Q: A tyrosine sits on a loop of the target, between a strand and a helix. What can a minibinder offer it and its neighbours? The target is an archaeal DUF2283 domain-containing protein, or possibly one domain of it.

Target: MTEDDGDGVTARYYEAGGERVLTFERDGRTAALAQNSEGYAMVTVRPDPDGDELERYYGFDMALDHAAERLGVHVADLPVPDEAADMGM

Starting binder: SNIPVKEFKQYILKMVKWRVRKNGFSISEDEAEKIVEEVFSNFPFEDGLVEEYQFKAILNLADAFVDEWIKQQ

In silico complex, binder last:
Amino acid sequence: MTEDDGDGVTARYYEAGGERVLTFERDGRTAALAQNSEGYAMVTVRPDPDGDELERYYGFDMALDHAAERLGVHVADLPVPDEAADMGM
Amino acid sequence: SNIPVKEFKQYILKMVKWRVRKNGFSISEDEAEKIVEEVFSNFPFEDGLVEEYQFKAILNLADAFVDEWIKQQ
């Protein structure tokens, strides 16, 4: 599990259950991005790691922007760990 | 692994309209479709499929075309 922190947003990256998971938390609010570990380009956005899918994206940038909206921050404020940088690509 | 061109065009169309709106502008369906067609005209496709090596390049070019369209507003 990898953590990164920027401007009050905590990011965690881990792999579990056949998925790559990137979570963000700010002031008790969460958003999670999940991508199957095998071969898929799509990233799902969830309210939390175990939550139901809100939307799917081929591009990591749109998924990140959705997560930022849920946290009330700009996408540039999300601290993306290096391990997650190639998600959705 | 490979994505039907028709399906990926629909996604890029959605992405174009969404990006424009998030930047405070409005784009007609016809203009958004023209952007998408121009993006896809820059790539060869076989059997109606977008291959893995093309995925990022198409997304990046679409972003660039949207950015340029926004600058012209």
């Amino acid at each position: 599990m990898t953590e990164d922190d920027g401007d009050g947003v905590t990011a965690r990256y881990y792999e579990a259950g056949g998925e790559r998971v990137l979570t963000f938390e700010r002031d008790g609010r969460t958003a999670a991005l999940a991508q199957n570990s095998e071969g898929y380009a799509m990233v799902t956005v969830r309210p939390d790691p175990d939550g139901d899918e809100l939307e799917r994206y081929y591009g990591f940038d749109m998924a990140l922007d959705h997560a930022a909206e849920r946290l009330g921050v700009h996408v540039a404020d999300l601290p993306v760990p290096d391990e997650a940088a190639d998600m959705g690509m | 692994s490979n994505i039907p061109v028709k399906e990926f065009k629909q996604y890029i169309l959605k992405m174009v309209k969404w990006r424009v709106r998030k930047n405070g502008f409005s784009i007609s369906e016809d203009e958004a479709e023209k952007i998408v067609e121009e993006v896809f005209s820059n790539f060869p496709f076989e059997d109606g499929l977008v291959e893995e090596y093309q995925f990022k390049a198409i997304l990046n070019l679409a972003d660039a075309f949207v950015d340029e369209w926004i600058k012209q507003q």

A: That residue is Tyr58, whose ring can take both nonpolar packing and hydrogen bonds. All structures and outcomes here come from prediction, with nothing measured in a lab. The starting binder has no reliably placed position on the target.

Q: Each step changes the running best, initially that starting design. What does histidine in place of Tyr11, in the binder's first helix, do?

A: Tyr11 has no dependable contacts to begin with. The change is predicted to be deleterious and is dropped. The binder remains unplaced, so contacts cannot explain the result.

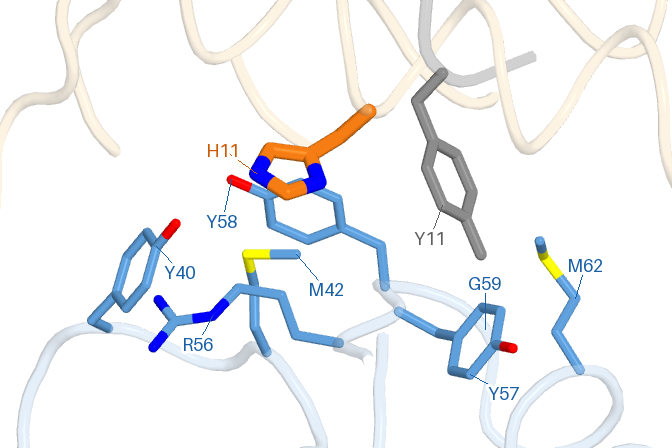
Histidine in place of Tyr11 near target Tyr57, Tyr58 and Gly59, with the old side chain gray, the new one orange and target residues blue. These views use one predicted model apiece and draw its polar contacts as dashes; only those that persist from model to model count as bonds in the text.

Q: What about arginine in place of Met15, on the same helix?

A: Met15 has no defined partner either. Computed binding goes up, and this becomes the running best. Arg15 forms a salt bridge with the target's Asp61 and packs against its Met62. A long side chain with a charged tip can serve both, which probably helps settle the binder in one position.

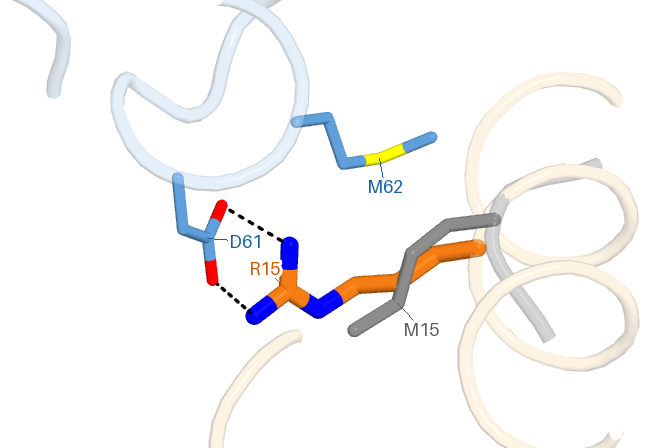
Arginine in place of Met15, with target Asp61 and Met62.

Q: And phenylalanine in place of Tyr53, in the binder's third helix?

A: Tyr53 makes no consistent contact with the target. The change is predicted to be neutral, so tyrosine stays. Phenylalanine finds no partner either, suggesting that the hydroxyl matters little to the interface.

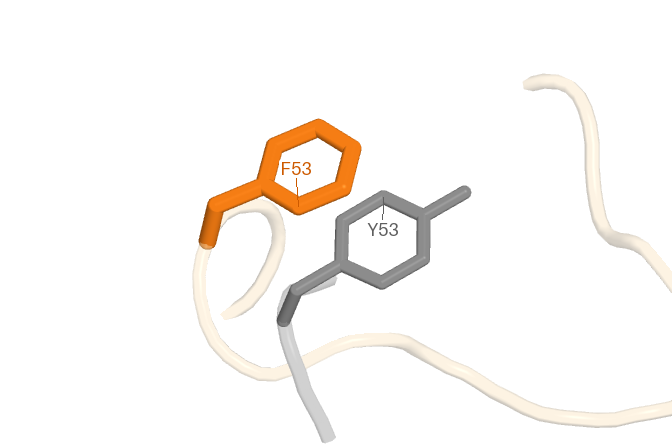
Phenylalanine in place of Tyr53, with no target residue close enough to draw.

Q: What happens with leucine in place of Arg15?

A: Arg15 pairs with the target's Asp61 and rests against Met62. The modelled interaction gets weaker, and arginine is retained. With leucine the binder loses its defined position. Like the original methionine, leucine is nonpolar and offers the aspartate no charge, which likely explains the loss.

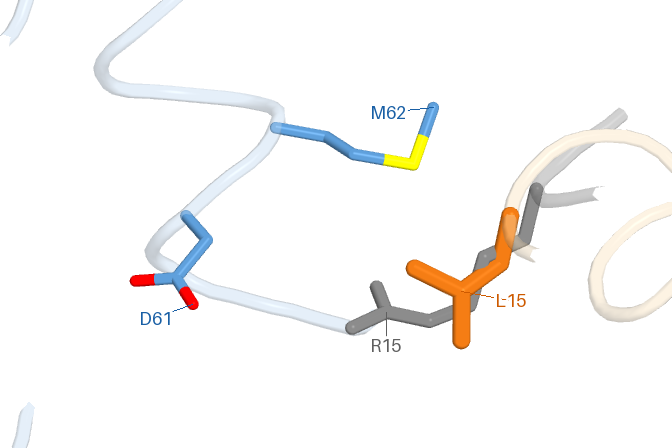
Leucine in place of Arg15, with target Asp61 and Met62.

Q: How does glutamate in place of the binder's Lys56 fare?

A: This third-helix lysine only grazes the target's Met89. Computed binding is about the same, and the change is set aside. Glutamate also just brushes Met89. Elsewhere, binder Phe55 and Leu59 gain packing on target Tyr58, while Tyr11 loses a hydrogen bond to the backbone of target Gly59. These shifts may offset each other.

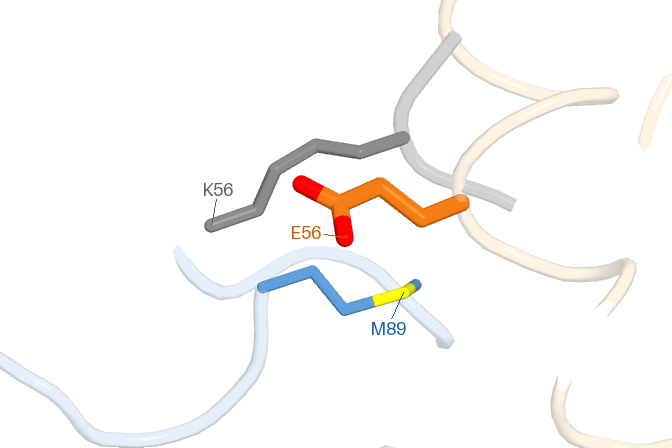
Glutamate in place of Lys56, with target Met89.

Q: Next door, what about leucine in place of the binder's Phe55?

A: Phe55 lies against the target's Met89. The change is predicted to be beneficial and joins Arg15 in the running best. Leu55 keeps Met89 and adds the target's Tyr40, though binder Lys14 loses its packing on Met62. The smaller, branched side chain may fit between these loop residues more easily than a flat ring.

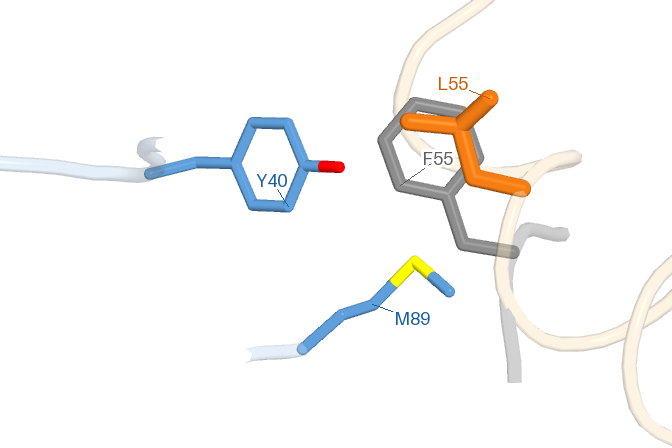
Leucine in place of Phe55, with target Tyr40 and Met89.

Q: Back on the first helix, what does arginine in place of Trp18 do?

A: Trp18 packs against the target's Asp61 and Met62 and hydrogen-bonds to Asp65. Computed binding goes down sharply, so tryptophan stays. The variant has no reliable placement. Although arginine could in principle pair with the aspartates, it probably cannot replace the broad, rigid indole surface against this helix.

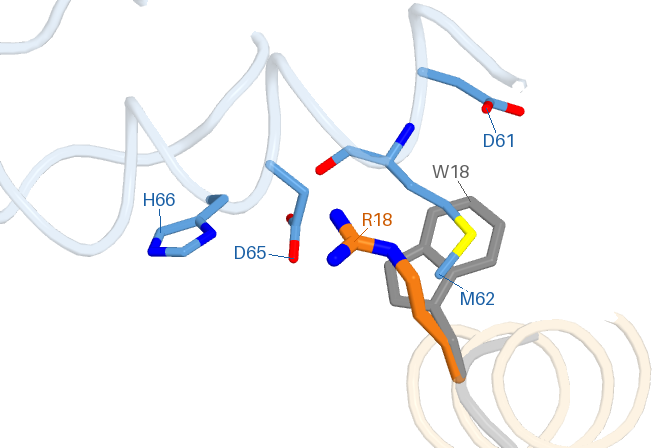
Arginine in place of Trp18, laid onto the earlier design's pose, with target Asp61, Met62 and Asp65.

Q: And arginine in place of the binder's Lys56?

A: The lysine, again, hardly reaches the target's Met89. The modelled interaction is essentially unchanged, and lysine is kept. Arginine does add a hydrogen bond to the Met89 backbone, but a bond at the target's chain end may be too exposed to contribute much.

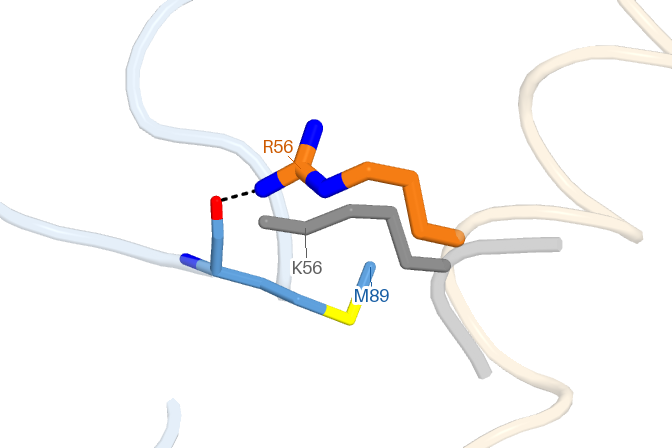
Arginine in place of Lys56, with target Met89.

Q: What comes of arginine in place of Phe8?

A: Phe8, early in the first helix, packs against the target's Tyr58. The change is predicted to be strongly deleterious and is discarded. The binder no longer settles in a defined position. Presumably the tyrosine needs a nonpolar partner here, and a flexible, charged side chain is costly to bury against it.

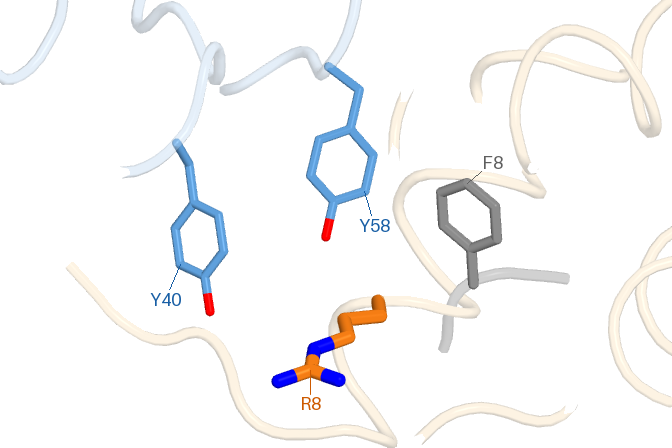
Arginine in place of Phe8, with target Tyr40 and Tyr58.

Q: How about lysine in place of Asn2, in the binder's opening loop?

A: Asn2 has no lasting contact with the target. Computed binding holds level, and asparagine remains. Lysine makes no lasting contact either, so the added charge seems to have nothing to act on.

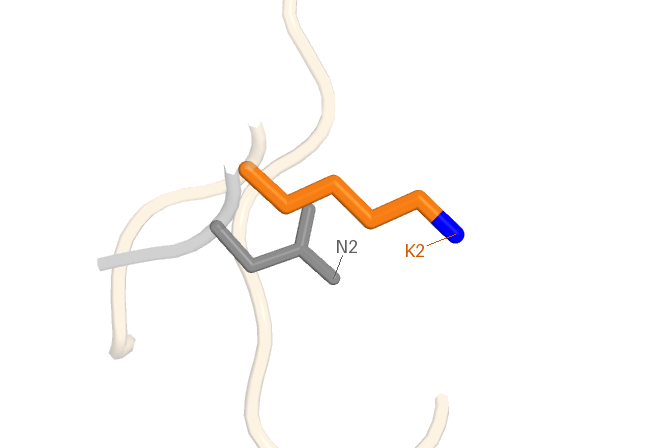
Lysine in place of Asn2, with no target residue near enough to show.

Q: In the same loop, what does tryptophan in place of Ile3 do?

A: Ile3 rests on the target's Tyr58. The modelled interaction gets weaker, so isoleucine stays. Tryptophan still packs on Tyr58 and even hydrogen-bonds to it, so the contacts do not account for the decline. Its bulk may be awkward here.

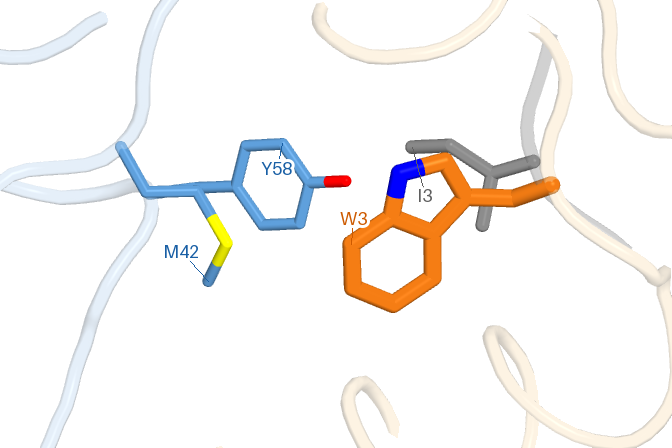
Tryptophan in place of Ile3, with target Met42 and Tyr58.

Q: What about methionine in place of Trp18?

A: The tryptophan covers the target's Asp61 and Met62 and donates a hydrogen bond to Asp65. Computed binding goes down steeply, and Trp18 is retained. As with arginine, the binder's placement becomes uncertain. Neither a charged nor a nonpolar flexible chain substitutes, which suggests that the ring's shape and its hydrogen-bond donor work together.

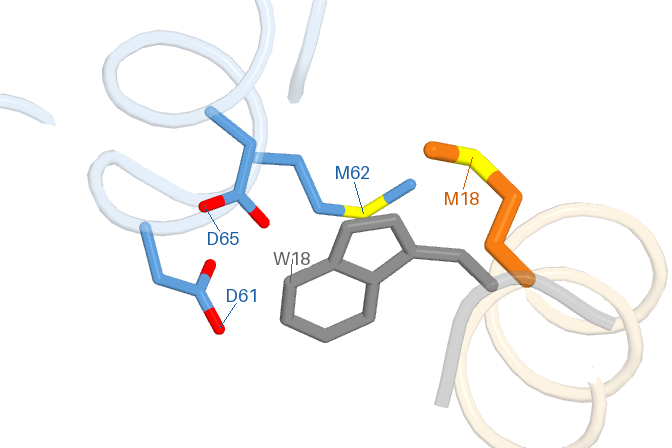
Methionine in place of Trp18, with target Asp61, Met62 and Asp65.

Q: And isoleucine in place of Leu59, in the binder's third helix?

A: Leu59 packs against the target's Met89. This is predicted to be neutral, and leucine stays. Isoleucine makes the same contact, so the flexible methionine apparently accommodates either branching pattern.

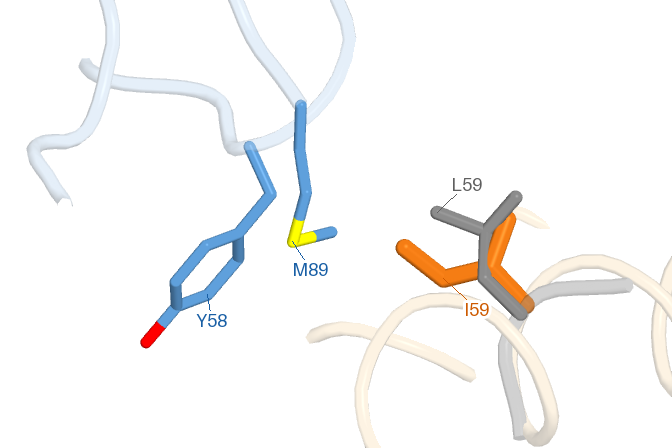
Isoleucine in place of Leu59, with target Tyr58 and Met89.

Q: With Arg15 and Leu55 now present, what does histidine in place of Tyr11 do?

A: In this design Tyr11 packs against the target's Tyr57 and Tyr58 and hydrogen-bonds to the backbone of Tyr58 and Gly59. The modelled interaction gets much stronger, making this the running best. His11 gives up those hydrogen bonds and packs on target Arg56 and Tyr58, while binder Lys14 gains packing on Tyr57 and Met62. The smaller ring may let the helix seat better. The same change was unfavorable in the starting design, so its value seems to depend on a binder that is already positioned.

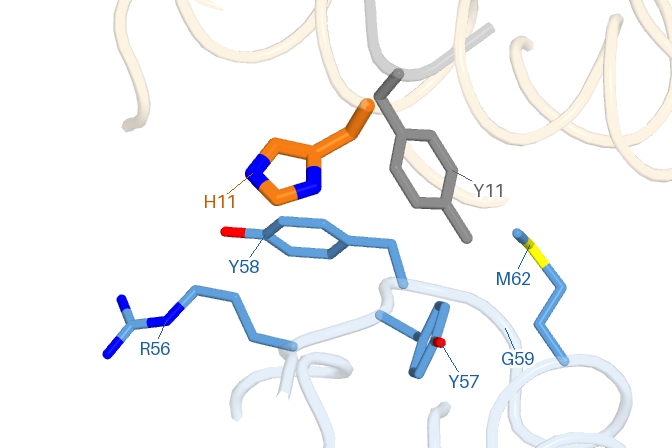
Histidine in place of Tyr11, with target Arg56, Tyr57, Tyr58, Gly59 and Met62.

Q: What happens with leucine in place of the binder's Lys14?

A: Lys14 forms a salt bridge with the target's Glu55, hydrogen-bonds to the backbone of its Arg56, and packs against Tyr57 and Met62. Computed binding goes down, and lysine stays. Leucine preserves the packing but neither polar interaction, and His11 loses touch with Arg56. The charged tip probably ties the helix to the target's strand.

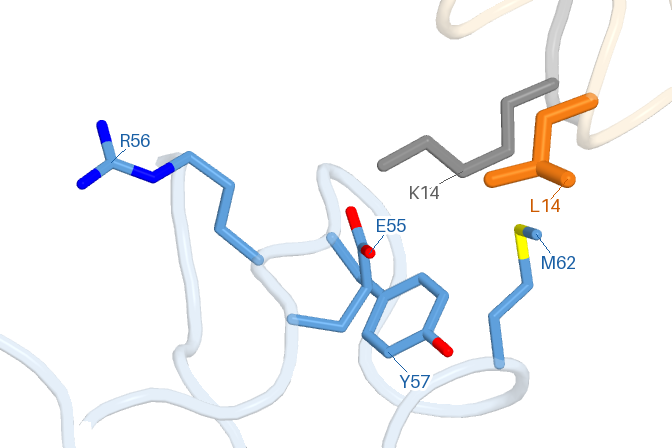
Leucine in place of Lys14, with target Glu55, Arg56, Tyr57 and Met62.

Q: And phenylalanine in place of Lys14?

A: The lysine's stem lies on the target's Tyr57 and Met62, with its tip at Glu55 and the Arg56 backbone. The change is predicted to be deleterious and is not kept. Phenylalanine retains only the packing, as leucine does, so a larger nonpolar surface does not appear to make up for the missing amine.

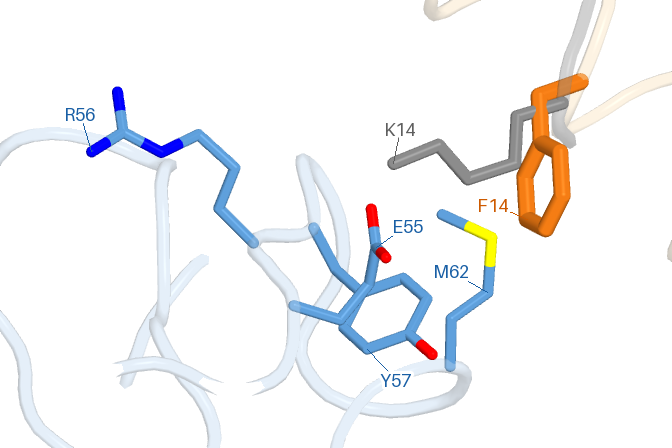
Phenylalanine in place of Lys14, with target Glu55, Arg56, Tyr57 and Met62.

Q: What about lysine in place of Arg15?

A: Arg15 has its salt bridge to the target's Asp61 and its packing on Met62. The modelled interaction gets far weaker, so arginine remains. Lysine keeps Met62 but misses Asp61, and neighbouring Lys14 loses its hydrogen bond to the backbone of target Arg56. Positive charge alone seems insufficient: arginine's longer reach and forked tip probably make the bridge possible.

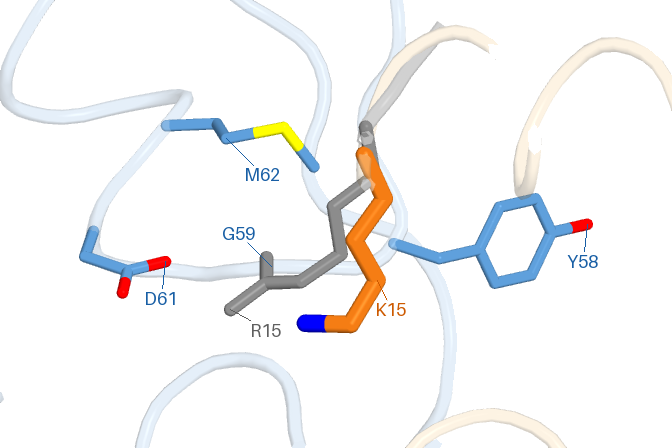
Lysine in place of Arg15, with target Tyr58, Gly59, Asp61 and Met62.

Q: How does phenylalanine in place of Ser1 fare?

A: Ser1, at the binder's tip, has no stable contact with the target. Computed binding barely moves, and serine stays. The new ring packs against the target's Tyr40, but a contact from a presumably mobile chain end may add little.

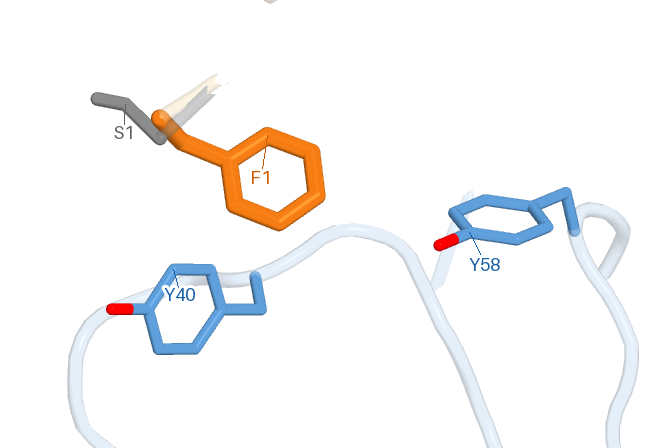
Phenylalanine in place of Ser1, with target Tyr40 and Tyr58.

Q: Which design comes out best overall?

A: The one carrying arginine in place of Met15, leucine in place of Phe55 and histidine in place of Tyr11. Its predicted binding is far stronger than the starting design's, and its interface is modelled with confidence.

Final binder: SNIPVKEFKQHILKRVKWRVRKNGFSISEDEAEKIVEEVFSNFPFEDGLVEEYQLKAILNLADAFVDEWIKQQ

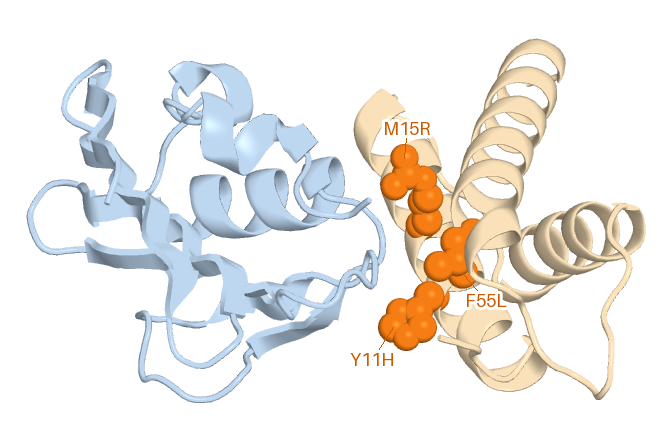
The whole final complex, with the target pale blue, the binder pale orange and the side chains that differ from the start as orange spheres.

Q: So what does this target want from a binder?

A: The predictions favor a first helix that combines packing with well-placed polar groups. Against the target's helix, they favor Trp18 over Asp61 and Met62 with a hydrogen bond to Asp65, and Arg15 bridging to Asp61. Against its strand, they favor Lys14, which pairs with Glu55 and the Arg56 backbone while lying on Tyr57 and Met62. Around the target's Tyr58, they favor an aromatic Phe8, a modestly sized Ile3 and, once the binder is positioned, the compact ring of His11.

The binder's third helix adds support, with Glu52 and Leu55 against the target's Tyr40 and Leu59 against Met89. Leucine is preferred to phenylalanine at binder position 55, and isoleucine serves about equally well at 59. Binder positions 1, 2, 53 and 56 tolerate the changes tried, without predicted gain.

The predictions argue against nonpolar replacements at binder positions 14 and 15, lysine at 15, arginine at 8, flexible chains instead of the indole at 18, and tryptophan at 3. They also give little reason to add contacts at the chain ends of either protein.